# Fitting a minibinder to the strand edge of Immunity protein 8

An exposed β-strand edge poses a mixed chemical problem: its backbone offers hydrogen bonds that demand precise alignment, while the side chains around it need partners of their own. On this target, Immunity protein 8 of a Pasteurellaceae polymorphic toxin system, those side chains included aromatic rings, acidic loop residues and several positive charges.

Target sequence: MLIFAELKRIDFNGYILNKDEAQIAILNSSYFISLCLSIGEKGKEGADFFNVDIFNTGWVREKKMVFGGNSFIFDDFDDFDDIEKYIKEFIGSIYGDSWSDVLIKLRRYFLWEYEDYQCID

Starting binder, 67 residues: MKKFRNVKVTNIKGEEFEAEIIEKDGLQLARFTDFKGDVYTVPIVQQTVFFMKKKGTQYTIDAEEIN

Predicted complex (target, then binder):
């Protein structure tokens, strides 16, 4: 009856290009990582693509600005797997009566992209 | 840059924390104290900010955008 969102894949779409670089970056007092999230219906194939930027408070204080609609700050993490787990669990808590309802909720937190071009396999 | 007022901080249980807006170096930051007495200062970069620290520290900072 209820439809739950599910994170299907995380891709890197900024100057941090992969998980190894992300793991190094989060150990710094200032970091910024741009992600593309493939999110679809739990138990079904297919996904919509979303962008999110993650950073720590040090990044904001150093740069004095953040672009886009992203709102996620991760401080004092030392293992990128833990950040991925949080994002997965956060997305998995989002549900609705239809995929349209779930999409409305997802678009509050993430920048929905209409095109597959930004997250090419 | 966007400007904000009327900050509210909540934890995952929905419990509210008193918070104030501090302005420093062109940034607005929410300052609040948790139940253990730890003080947090978190940039209000958007209307809603999800602030996470390792080991389950999670706060939602909501603020009203000023036009």
């Amino acid at each position: 009856m209820l439809i739950f969102a599910e994170l299907k894949r995380i891709d890197f779409n900024g100057y941090i290009l992969n998980k190894d670089e992300a793991q190094i970056a989060i150990l710094n007092s200032s970091y910024f990582i741009s992600l593309c999230l493939s999110i679809g219906e739990k138990g079904k194939e297919g996904a919509d693509f979303f962008n999110v930027d993650i950073f720590n408070t040090g990044w904001v204080r150093e740069k004095k600005m953040v672009f886009g609609g992203n709102s996620f700050i991760f401080d004092d993490f030392d293992d990128f797997d833990d950040i991925e787990k949080y994002i997965k669990e956060f997305i998995g808590s989002i549900y609705g009566d239809s995929w349209s309802d779930v999409l409305i909720k997802l678009r509050r937190y993430f920048l929905w992209e209409y095109e597959d071009y930004q997250c090419i396999d | 840059m966007k400007k904000f007022r009327n900050v509210k901080v909540t934890n995952i249980k929905g419990e509210e924390f008193e918070a104030e807006i501090i302005e420093k170096d062109g940034l607005q930051l929410a300052r609040f104290t948790d139940f253990k007495g730890d003080v947090y200062t978190v940039p209000i970069v958007q209307q809603t900010v999800f602030f996470m620290k390792k080991k389950g520290t999670q706060y939602t900072i909501d603020a009203e955008e000023i036009n």

A script made each design by editing the running best. Binding was never measured, so all structures and outcomes here are computed predictions. Edits always refer to the binder, and target residues are labelled as such.

## 1. Q46Y + F51I + M52A

Binder Q46 hydrogen-bonded to the target G68 backbone, F51 touched target I73 and D75, and M52 lay among target F72, F74, F77 and Y86. The edited binder was predicted to bind far more weakly than the start. It had no reliable placement. Stripping methionine from the aromatic cluster was a plausible cause, though not an isolated one.

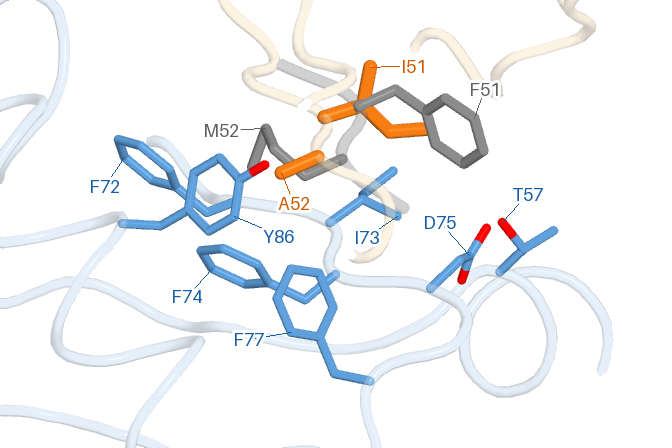
M52A and F51I near target F72, I73, F74 and Y86, with old side chains gray, new ones orange and target residues blue. The close-ups each come from a single predicted structure, whose polar contacts are dashed; the text goes by what most predictions agree on, which may be fewer bonds.

## 2. F50L + M52Q

Binder F50 rested against target S71, F72, F90 and Y109, sharing the aromatic surface with M52. This variant's computed binding was weaker than the start's. Both positions kept their backbone hydrogen bonds, suggesting that the cost lay in losing a ring, putting a polar amide among aromatics, or both.

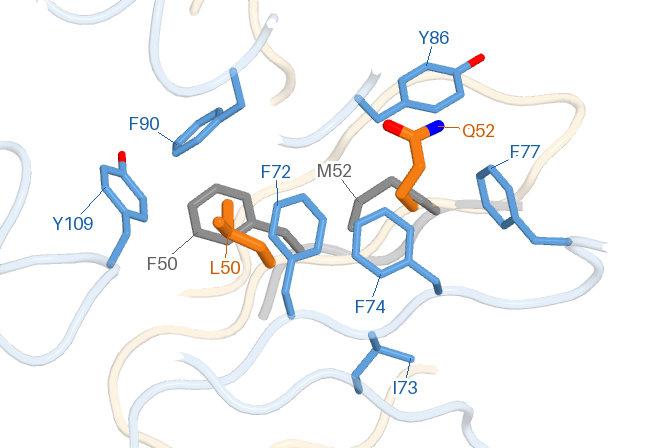
M52Q and F50L with target F72, F74, Y86, F90 and Y109.

## 3. K24E

K24, on binder strand 2, had no lasting target contact. Under K24E, the modelled interface became stronger, making this the running best. E24 formed a salt bridge with target R61, which binder L27 now touched too. The charge reversal probably turned repulsion into attraction.

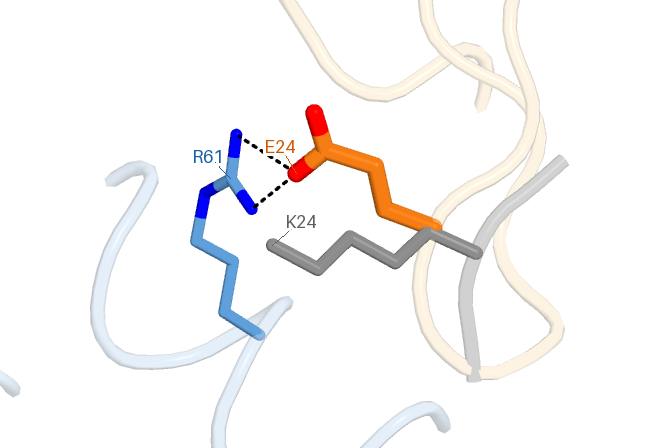
K24E beside target R61.

## 4. T48Y

Binder T48, on the pairing strand, only grazed target S71. With tyrosine there, predicted binding fell far short of the running best. Y48 still only grazed that serine, and binder K53 lost its packing against target D75. The ring found no new partner, but the contacts did not explain so large a loss.

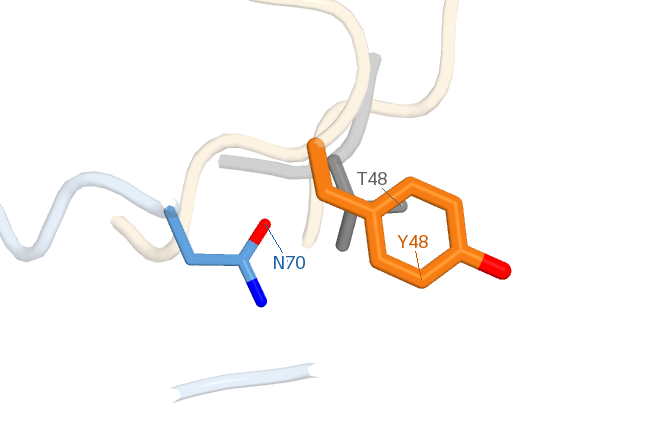
T48Y near target N70.

## 5. F17L + V49I + Q58V

Binder F17 had no steady partner, V49 touched target I73, and Q58 touched target Y86. Binding for this combination was computed to be far weaker than for the running best. I49 and V58 kept those contacts, while binder K53 lost packing against target D75 and D76. No single culprit emerged.

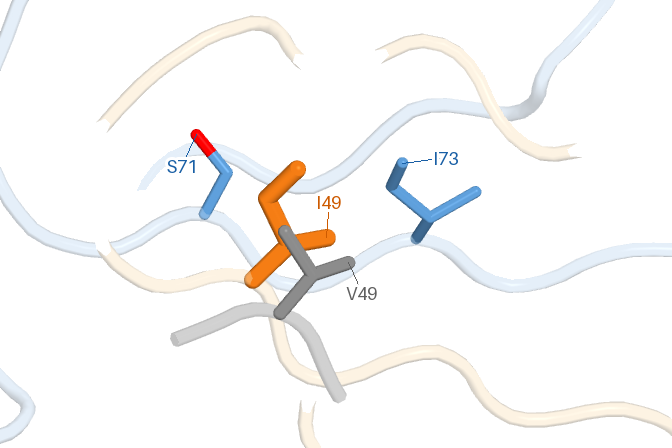
V49I with target S71 and I73.

## 6. K54V + K55S

In a binder loop, K54 shared a backbone hydrogen bond with target D75 and touched target D76, while K55 brushed target F77 and D82. These edits made the predicted interface far weaker. V54 touched target D76 and F77, and S55 had no steady contact. Removing two positive charges beside an acidic patch probably hurt.

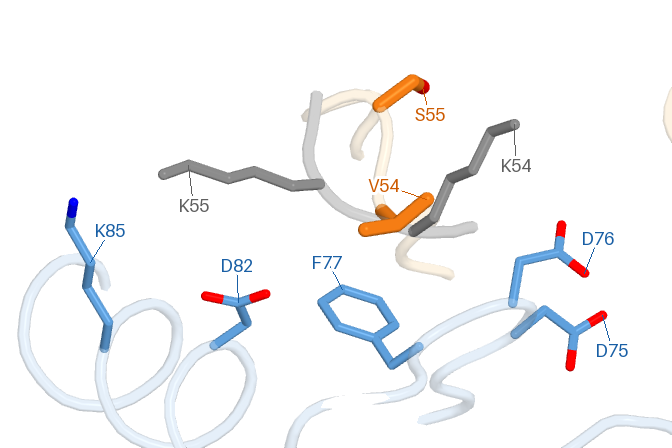
K54V and K55S near target D75, D76, F77 and D82.

## 7. V49I + K53S

Binder V49 leaned on target I73, and K53 touched target D75 and formed a salt bridge with target D76. This design outperformed the running best in predicted binding, and both edits were kept. I49 retained its partner, while S53 made only glancing contacts. Binder F50 gained target R108, and target F90 exchanged binder F50 for I12 and M52. This repacking may have outweighed the lost salt bridge.

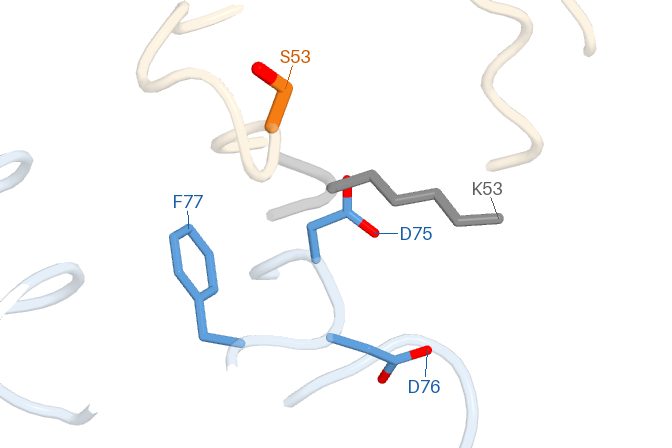
K53S beside target D75, D76 and F77.

## 8. F50Y + S53F + Q58M

Binder F50 contacted target F72, R108 and Y109, S53 skimmed the surface, and Q58 lay against target F72 and F90. The variant's modelled binding was far below the running best's. Y50 hydrogen-bonded to the target R108 backbone, F53 met target D75 and D76, and M58 lost target F72. A nonpolar ring beside two carboxylates may have contributed.

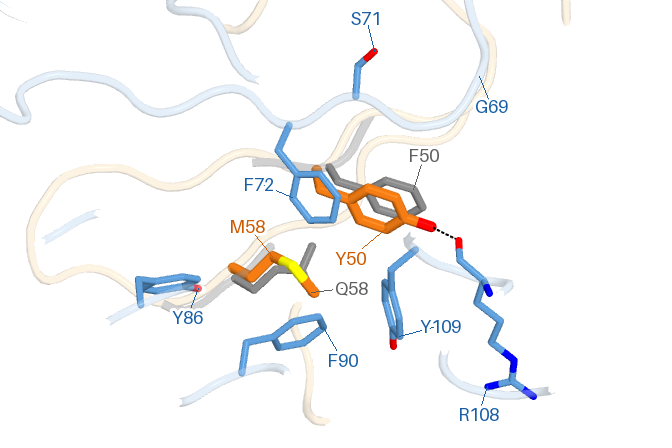
F50Y and Q58M with target F72, F90, R108 and Y109.

## 9. M52W + K55F

Binder M52 sat among target F72, F74, Y86 and F90, while K55 brushed that tyrosine. Under these edits, the computed interface weakened sharply. W52 reached the same aromatics but lost the backbone bond to target D75. The rigid indole may have disturbed strand pairing, although the lost charge could also have mattered.

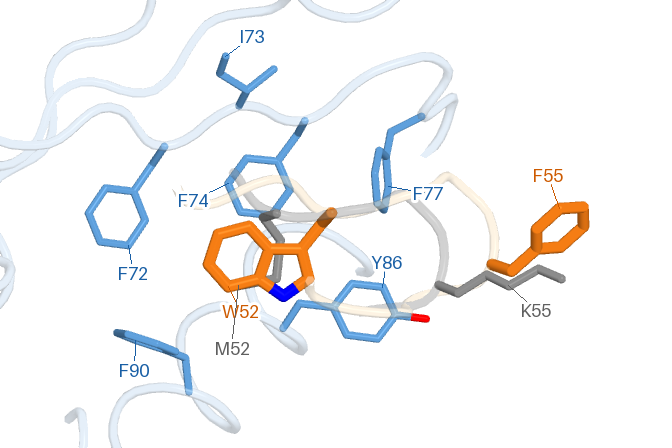
M52W and K55F with target F72, F74, Y86 and F90.

## 10. D25F + L29I + F51L

Binder D25 formed a salt bridge with target K64, L29 grazed target R61, and F51 covered target I73 and D75. The edited binder trailed the running best by a wide margin in predicted binding. No dependable pose emerged, leaving the loss of either the salt bridge or the F51 ring as a possible cause.

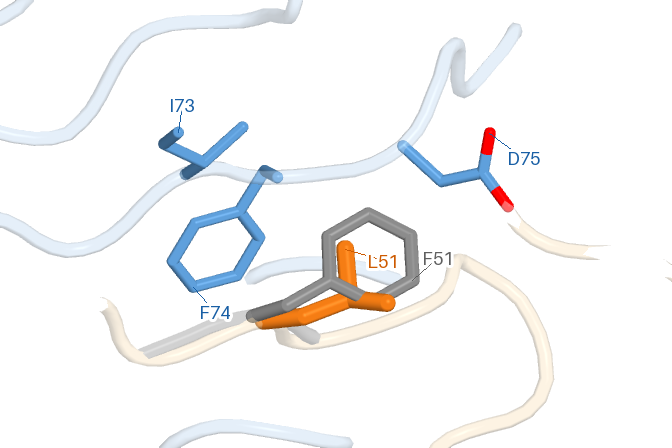
F51L laid onto the earlier design's pose, beside target I73, F74 and D75.

## 11. Q46G + K54S + Q58L

Binder Q46 touched target V66, K54 held target D75 and F77, and Q58 met target F72 and F90. Predicted binding here was far weaker than the running best's. L58 kept its partners, but G46 lost contact, and binder positions 52 and 54 both lost hydrogen bonds to target D75. The end of the pairing strand seemed to have loosened.

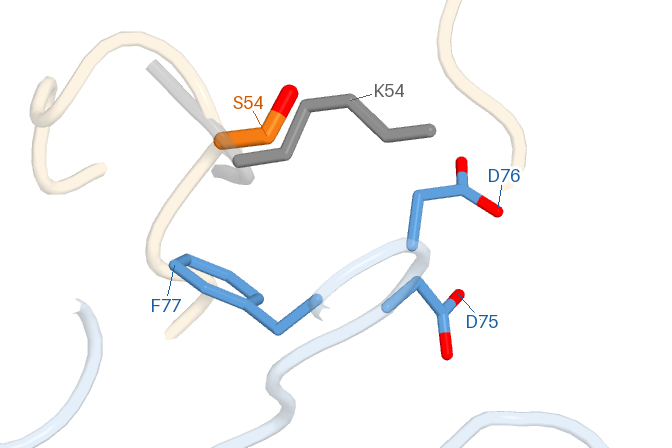
K54S with target D75, D76 and F77.

## 12. F50Y + Q58L

Binder F50 and Q58 shared target F72, with F50 also reaching target R108 and Y109. With this pair, the modelled interface became weaker. Y50 traded packing against target R108 for a hydrogen bond to its backbone, and binder M52 lost its bond to target D75. The new bond apparently did not repay the losses.

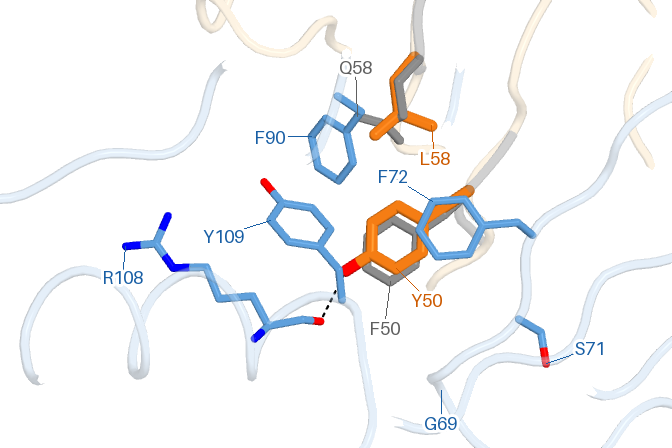
F50Y and Q58L near target F72, F90, R108 and Y109.

## 13. F50H + Q58L

Binder F50 and Q58 again started on the target's aromatic surface. This design roughly matched the running best in predicted binding and was not kept. H50 touched target F72 and Y109 and hydrogen-bonded to the target G69 backbone, while L58 gained target Y109. Only position 50 differed from design 12, so histidine seemed to fit better than the longer tyrosine.

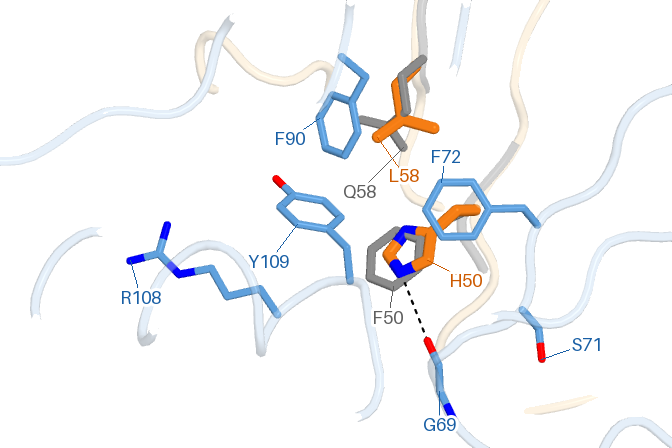
F50H and Q58L with target G69, F72, F90 and Y109.

## 14. I49W + S53I + K54N

Binder I49 rested on target I73, S53 made light contacts, and K54 held target D75 and F77. This variant's computed binding was much weaker than the running best's, and its placement was uncertain. Crowding at 49 or 53 and the lost charge at 54 were all candidates.

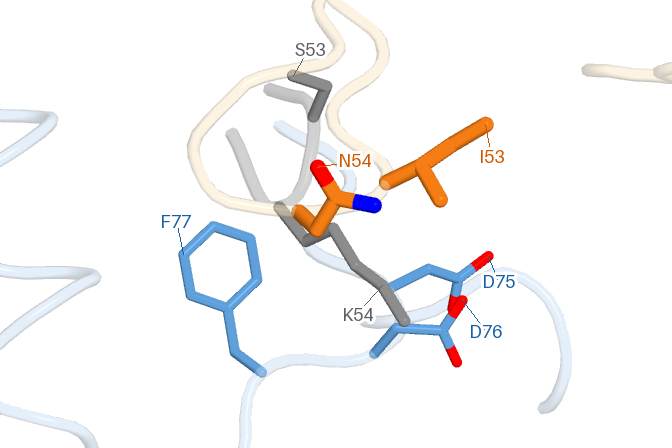
K54N and S53I near target D75, D76 and F77.

## 15. T57E + Q58V + Y59F

Of these residues on binder strand 6, only Q58 steadily touched the target, at F72 and F90. Under the three edits, the predicted interface became stronger, and all were carried forward. V58 kept both partners, E57 and F59 had none, and binder F50 gained packing against target S71. Valine may have suited the aromatic surface, but it also appeared in design 5 and could not take sole credit.

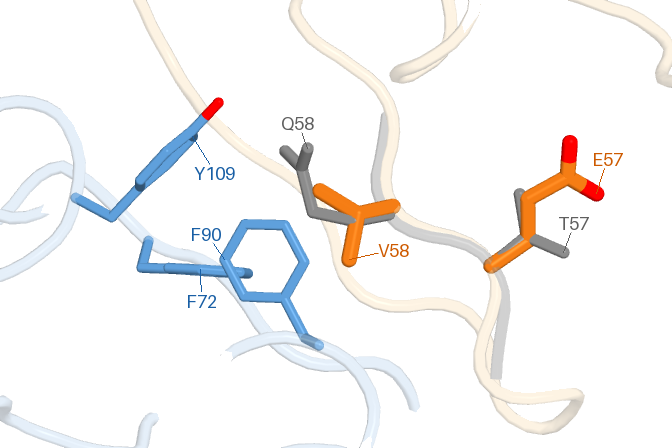
Q58V and T57E with target F72, F90 and Y109.

## 16. I22V + F50N

Binder I22 had no steady target contact, whereas F50 touched target S71, F72, R108 and Y109. The binder carrying both edits underperformed the running best in modelled binding. N50 hydrogen-bonded to the target R108 backbone but packed against only target F72 and Y109. The small amide probably buried less surface than the ring.

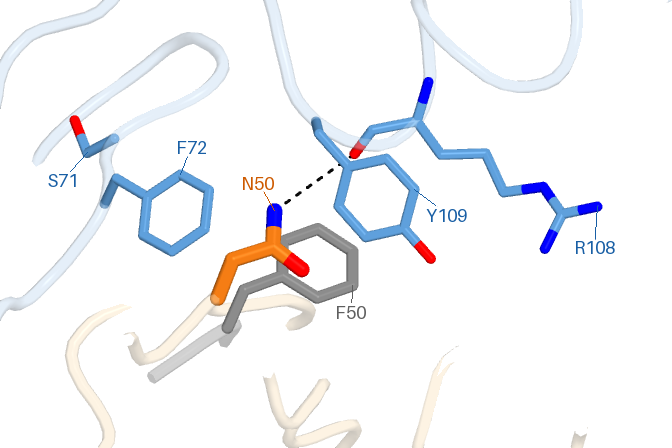
F50N beside target S71, F72, R108 and Y109.

## 17. S53Y

Binder S53 lightly touched target D75, F77 and Y86. The tyrosine variant's predicted binding was far weaker than the running best's. Y53 merely grazed target F77, binder F50 and F51 lost some packing, and binder K54 lost its bond to target D75. Bulk here appeared to unsettle the neighbours.

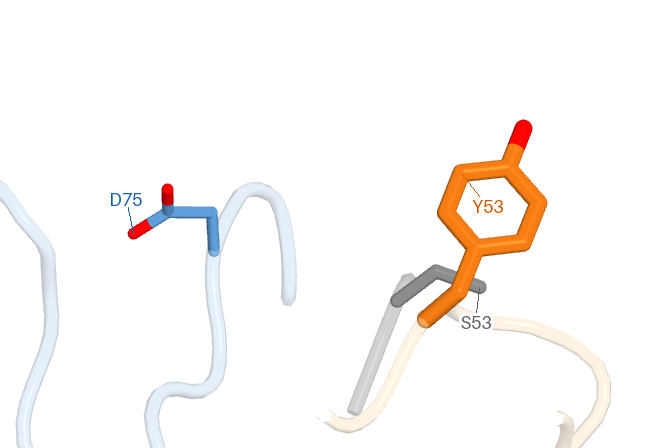
S53Y near target D75.

## 18. F51V + K54F

Binder F51 spanned target I73, F74 and D75, and K54 contacted target D75 and F77. These edits left the computed interface far weaker. With no trustworthy pose, reduced coverage of the strand and a missing positive charge were only plausible explanations.

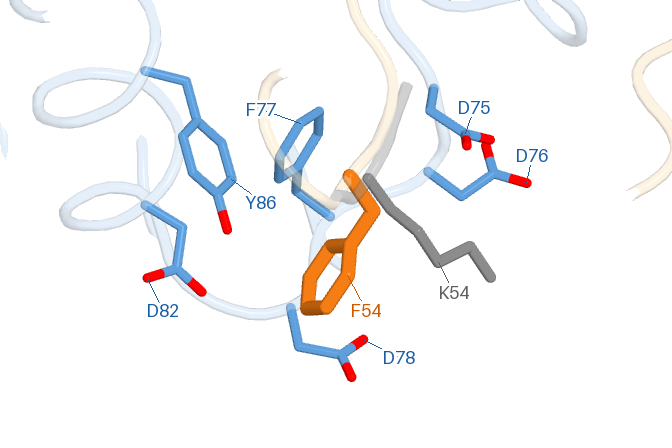
K54F laid onto the earlier design's pose, near target D75, D76, F77 and D78.

## 19. Y40R + F50G + S53A

Binder Y40 and S53 both brushed target D75, while F50 lay against target S71, F72, R108 and Y109. This design fell far behind the running best in predicted binding. G50 kept its backbone bonds but lost all packing, R40 had no steady contact, and A53 remained peripheral. The missing ring was the likeliest cause.

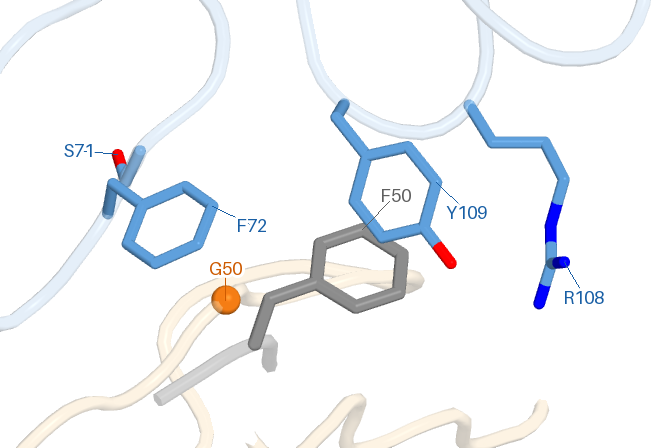
F50G with target S71, F72, R108 and Y109.

## The overall best and what the target wants

Design 15 was the overall best, carrying K24E + V49I + K53S + T57E + Q58V + Y59F. It had a confidently modelled interface and was predicted to bind far better than the start.

Final sequence: MKKFRNVKVTNIKGEEFEAEIIEEDGLQLARFTDFKGDVYTVPIVQQTIFFMSKKGEVFTIDAEEIN

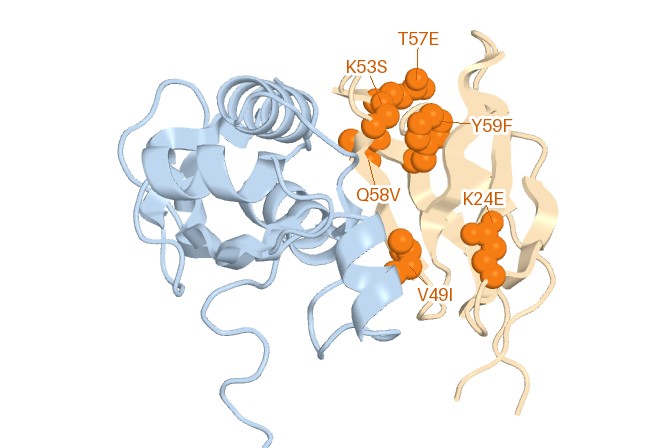
The final complex, with the target pale blue, the binder pale orange and side chains that differ from the start as orange spheres.

The predictions favored a binder strand that paired through positions 50 and 52 with the backbone of target S71, I73 and D75 while covering the adjacent surface. That meant phenylalanine at 50 (histidine was comparable alongside Q58L), phenylalanine at 51 and flexible methionine at 52, although none of these positions was edited alone. Nonpolar binder residues L27, P43, V45, I49 and V58 extended the packing.

At the rim, the predictions favored an acid at binder 24 facing target R61, a small serine at 53, and lysine at 54 beside the target's acidic loop. The clearest things to avoid were tyrosines at binder 48 and 53. Combined edits also argued against shrinking 50 or 51, replacing M52 with alanine, glutamine or tryptophan, and removing the lysines at 54 and 55.